# Nanobody substitutions against a bacterial guanylate cyclase domain

The target is a guanylate cyclase domain-containing protein from the Terrabacteria group: MQTELPTGTVTFLFTDVEESTRLLAELGTAEYAEALQGHRVVIRAALATHGGSEVDTQGDAFFCAFASARAAVACAETVQSSLAAGPIRVRIGIHTGEALVVDHHYVGID

The starting nanobody, numbered sequentially along its chain: QVQLQESGGGLVQAGGSLRLSCAASGNLSTNAYMGWYRQAPGKEREFVAGIEGSVTQYADSVKGRFTISRDNAKNTVYLQMNSLKPEDTAVYYCAAWSDSERRHYWGQGTQVTVSS

All structures and binding effects here are computed predictions, not measurements.

1. What happens with Y33S in CDR1 and E52F in CDR2? Predicted affinity is lower. Tyr33 rests on the target's helix at Val41 and Arg44, whereas serine only grazes Val41. Phe52 still meets target Gln37 but cannot form Glu52's salt bridges to Arg40 and Arg44. Either loss could outweigh the new contacts elsewhere.

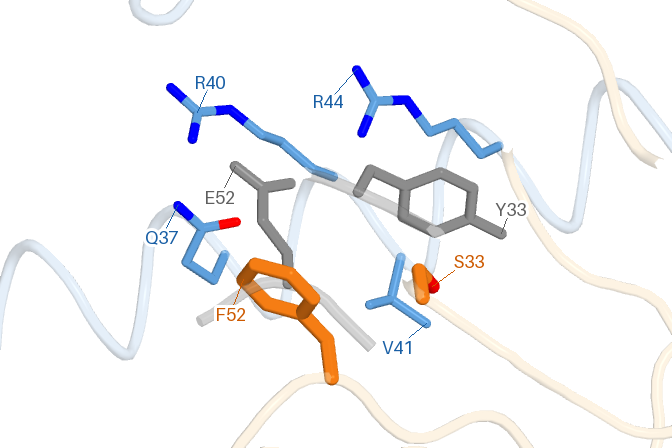
Y33S and E52F, with old side chains gray, new ones orange, and target Gln37, Arg40, Val41 and Arg44 blue. In every panel, a dashed line is a polar contact in that particular model; only those that persist from model to model count as bonds in the text.

2. How do T30I and Y33F fare in CDR1? They bring a large predicted loss, with no reliable binding arrangement. Thr30 has no stable target contact, and phenylalanine keeps the ring that lies against target Val41 and Arg44, so the contacts leave this unexplained.

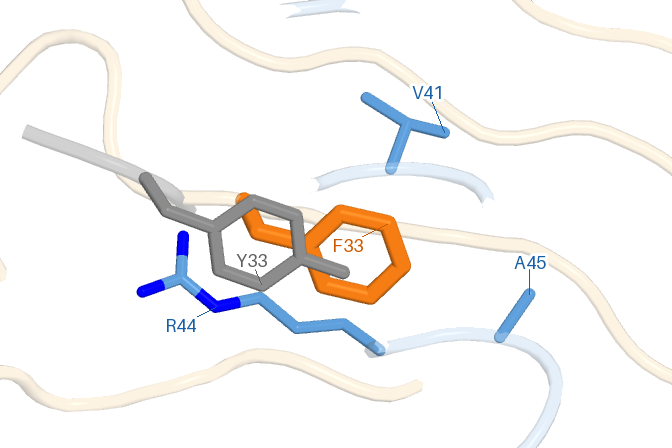
Y33F beside target Val41, Arg44 and Ala45.

3. What about E52Y and Q57G in CDR2? The pair is predicted to be very damaging, and the nanobody's placement becomes uncertain. Tyrosine lacks the charge that pairs with target Arg40 and Arg44, while glycine removes the side chain covering Val41 and Val42.

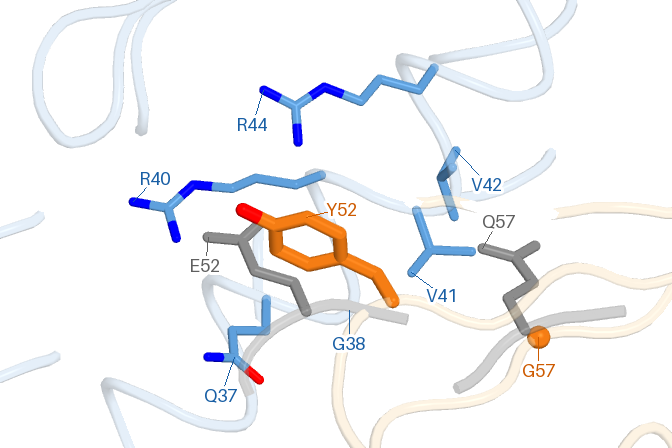
E52Y and Q57G near target Arg40, Val41, Val42 and Arg44.

4. How does G53S in CDR2 combine with R102I in CDR3? Predicted affinity falls sharply, leaving no dependable model of the complex. Gly53 only brushes target Gln37, but Arg102 forms a salt bridge with Asp56 on the target's strand. Isoleucine cannot, which may contribute.

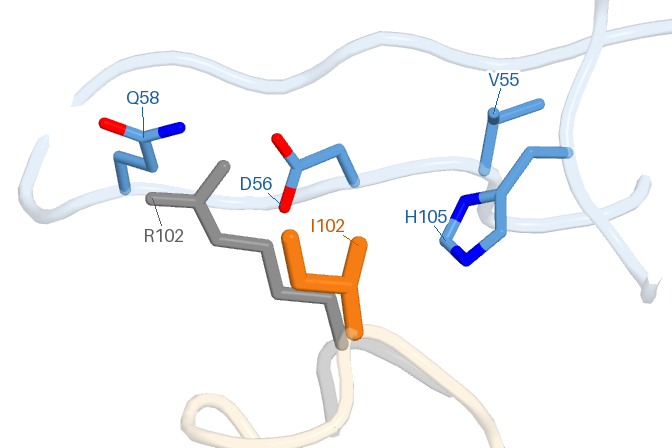
R102I overlaid on the earlier complex, near target Val55, Asp56 and Gln58.

5. What comes of G53S, S54Q and V55Y in CDR2, plus R102S? The result is a predicted loss. Ser53 and Gln54 find no lasting partner, and Tyr55 meets target Glu34 and Gln37 just as valine does. Ser102 gives up the salt bridge to target Asp56, again suggesting that this charge matters.

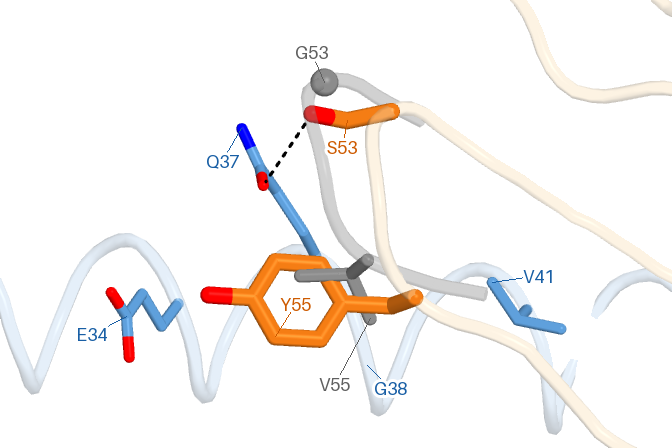
V55Y and G53S near target Glu34, Gln37 and Gly38.

6. And E52Y and Q57F, with R102I and R103S in CDR3? These are predicted to be severely damaging, and no clear binding mode emerges. Arg103 hardly contacts the target, but the salt bridges from both Glu52 and Arg102 become impossible, a plausible cause. Phe57's own effect cannot be separated.

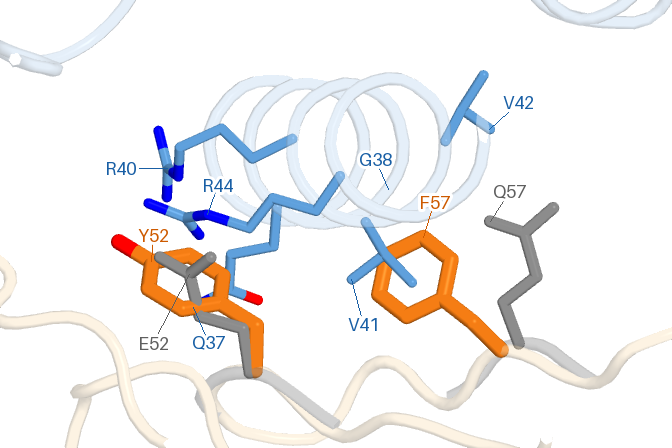
E52Y and Q57F overlaid on the earlier complex, near target Arg40, Val41, Val42 and Arg44.

7. What does Y33F do alongside G50F in CDR2? Predicted affinity is much lower, and the docking is unreliable. Gly50 lies just within reach of target Val41, which Tyr33 already covers, so another ring may not fit.

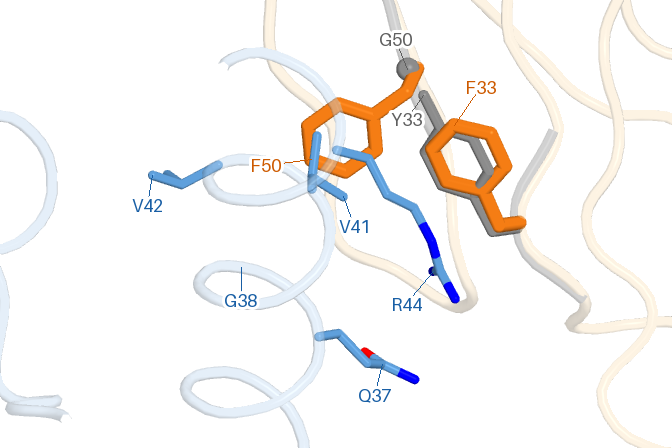
Y33F and G50F overlaid on the earlier complex, near target Val41, Val42 and Arg44.

8. How do G50Y and E52T work with W97K and R103L in CDR3? A large loss is predicted, again without a trustworthy complex. Trp97 spans target Arg44 and the strand residues Glu54, Asp56 and Thr57. Lysine removes that broad surface and brings positive charge near Arg44, though crowding at binder position 50 or losing Glu52 could matter as much.

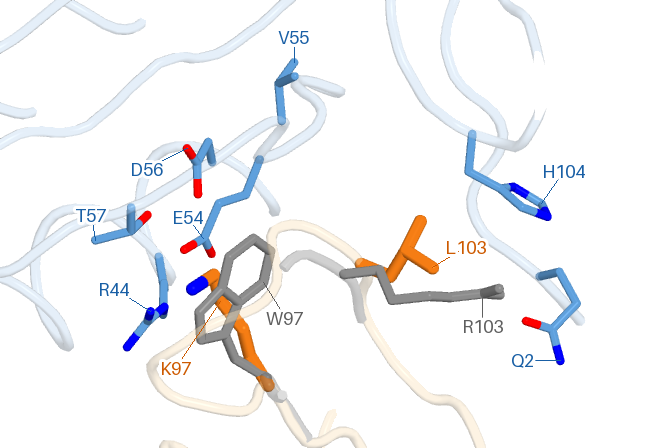
W97K and R103L overlaid on the earlier complex, with target Gln2, Arg44, Glu54 and Asp56.

9. What follows from S54A and V55L in CDR2? Predicted affinity drops steeply, and the binding position is unresolved. Ser54 lightly touches target Glu34 and Gln37, and Val55 sits against both. These contacts do not explain so large an effect from such modest substitutions.

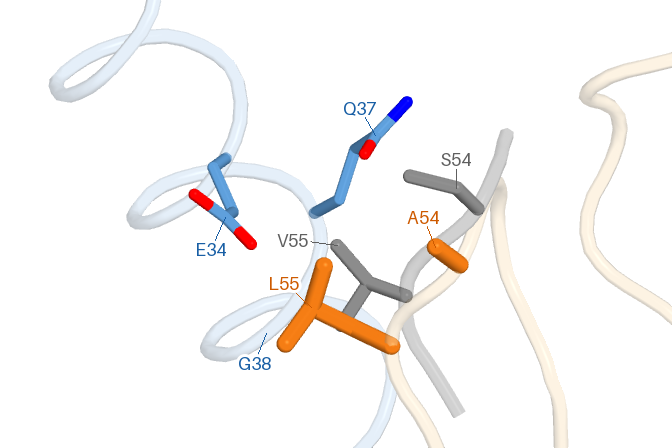
S54A and V55L near target Glu34, Gln37 and Gly38.

10. What about V55G with W97Y? This step gives a predicted loss. Gly55 only skims the target's helix, and Tyr97 keeps target Arg44 and Glu54 but no longer reaches Asp56 or Thr57. Reduced packing may be responsible, despite a new backbone hydrogen bond from binder Ser54 to target Gln37.

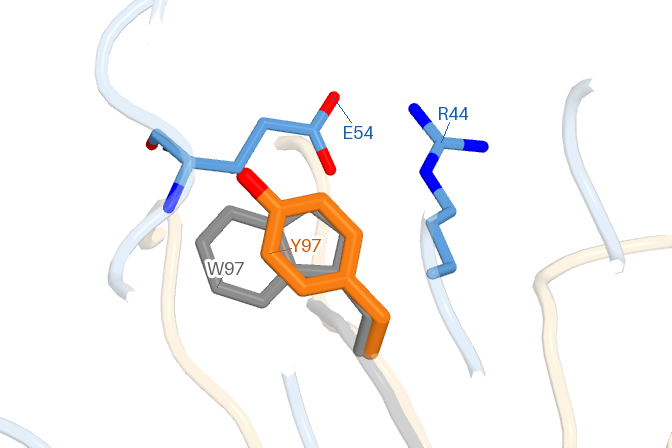
W97Y beside target Arg44 and Glu54, with the old binder overlaid on the new complex.

11. How do Y33F, V55A, Q57A and W97F behave together? They bring a predicted gain and enter the working design. Phe33 adds target Ala45 to its contacts, while Ala55, Ala57 and Phe97 each touch less than their predecessors. Binder Tyr37 and His104 gain hydrogen bonds to the target backbone at Ala45 and Arg44, respectively. Smaller side chains may let the nanobody settle closer, though no single substitution can take the credit.

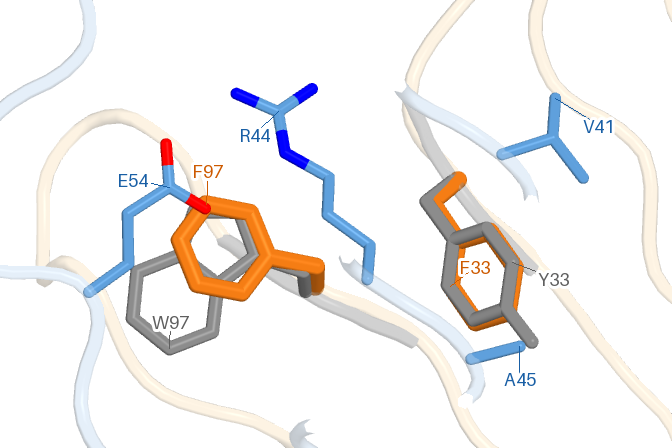
W97F and Y33F near target Val41, Arg44, Ala45 and Glu54, with the old binder overlaid on the new complex.

12. What do S54L and R103K do to this working design? Predicted affinity is lower. Leu54 bonds to target Gln37 through its backbone but lacks serine's hydroxyl. Lys103 loses the salt bridge that Arg103 now makes with target Glu4, and binder Asp99 ends up near the like-charged target Glu54. Any of these could contribute.

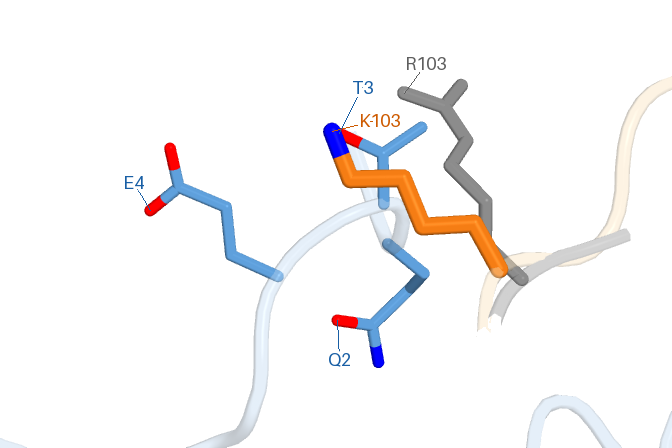
R103K near target Gln2, Thr3 and Glu4.

13. What is the effect of I51V in CDR2 with F97S? A large predicted loss follows. Binder position 51 only grazes target Val41 either way, but Ser97 abandons the ring's contacts with target Arg44 and Glu54. Binder His104 also loses its hydrogen bond to the Arg44 backbone. The missing ring is the likelier cause.

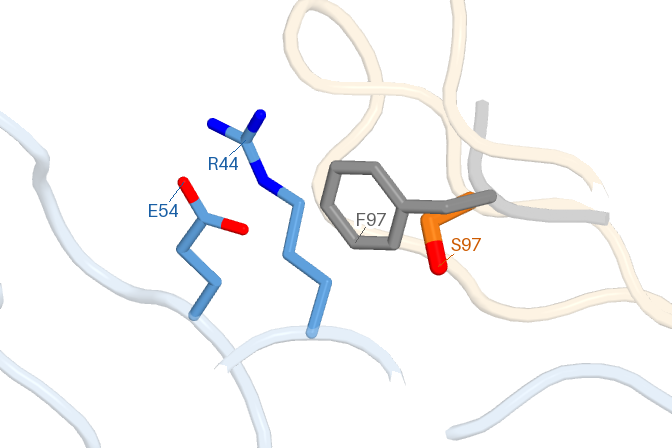
F97S beside target Arg44 and Glu54.

14. How about A57L with D99E in CDR3? The pair is predicted to be advantageous and is carried forward. Leucine covers target Val41 and Val42, a nonpolar patch that alanine scarcely reaches. The longer Glu99 keeps aspartate's salt bridge to target Arg44 and also lies against that residue. Both plausibly improve the fit.

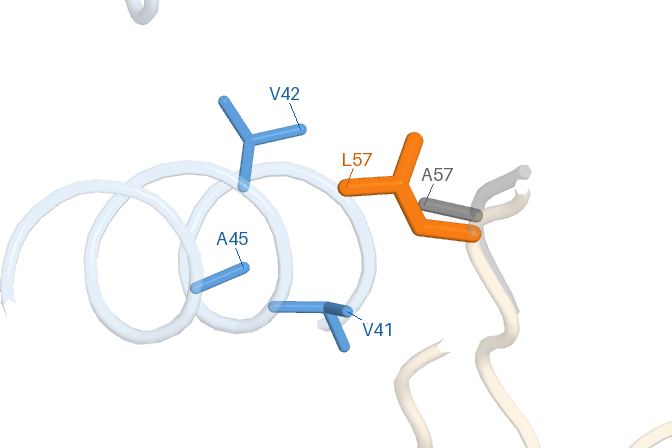
A57L near target Val41, Val42 and Ala45.

15. What changes with I51L and H104F? Predicted affinity is higher, and both join the working design. Leu51 remains marginal to target Val41. Phe104 keeps histidine's contacts with target Leu47 and Ala48 and adds packing against Arg44. A more hydrophobic ring probably suits this stretch of helix, although it is not tested alone.

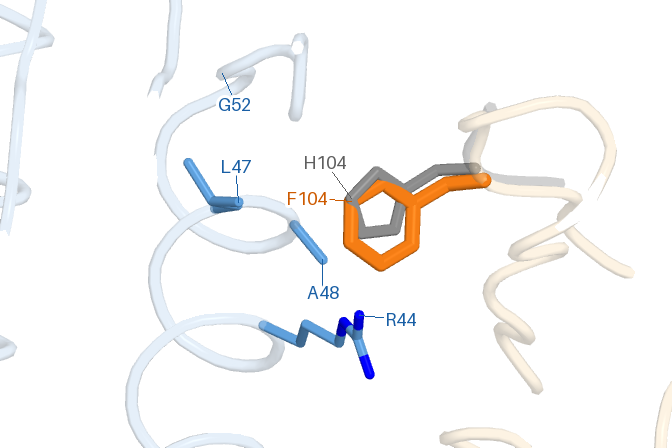
H104F near target Arg44, Leu47 and Ala48.

16. What happens with G53S and R103K? They are predicted to be tolerated, with essentially no change, and are not kept. Ser53 brushes target Gln37 as glycine does, though binder Ser54 loses its backbone hydrogen bond there. Arg103 now only grazes target Thr3, so unlike in step 12, lysine has no salt bridge to forfeit.

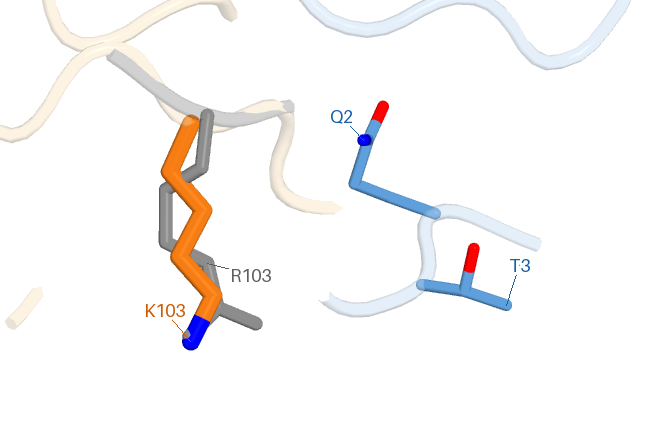
R103K near target Gln2 and Thr3.

17. How do F33L, G50M, G53H and R102N fare? They are predicted to be strongly damaging. Met50 and His53 add packing on the target's helix, but Leu33 loses target Ala45. Asn102 trades salt bridges with target Glu54 and Asp56 for a hydrogen bond to the Val55 backbone. Binder Glu99 and Phe104 also lose packing, so the added bulk may disturb the overall fit.

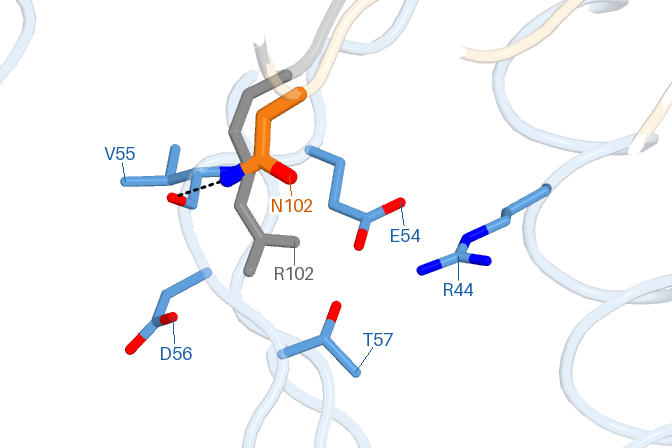
R102N near target Arg44, Glu54, Val55 and Asp56.

The best design comes from step 15 and carries Y33F, I51L, V55A, Q57L, W97F, D99E and H104F. Its interface is confidently modelled, and its predicted binding is far better than the starting nanobody's.

Its sequence: QVQLQESGGGLVQAGGSLRLSCAASGNLSTNAFMGWYRQAPGKEREFVAGLEGSATLYADSVKGRFTISRDNAKNTVYLQMNSLKPEDTAVYYCAAFSESERRFYWGQGTQVTVSS

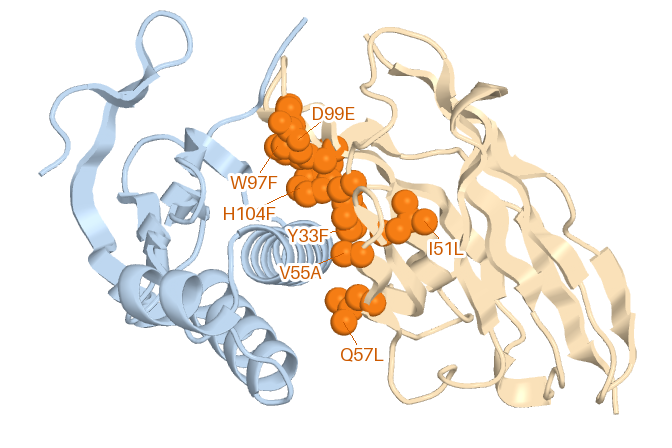
The final complex, with the target pale blue, the binder pale orange and the substituted side chains as orange spheres.

The predictions favor a binder that covers the target's helix from Val41 to Ala48 with hydrophobic side chains: Phe33, Leu57 and Phe104, supported by framework Tyr37, Phe47 and Trp106. Binder Phe97 spans target Arg44 and Glu54, while Ser54 and a small Ala55 meet target Gln37. Around this core, they favor complementary charges: binder Glu52 for target Arg40 and Arg44, Glu99 for Arg44, and Arg102 for Glu54 and Asp56.

They disfavor removing the charge at binder position 52 or 102, losing the ring at 33 or 97, and putting bulk at 50. Every variant that does so has lower predicted affinity, though each also carries other substitutions, so these preferences remain inferences.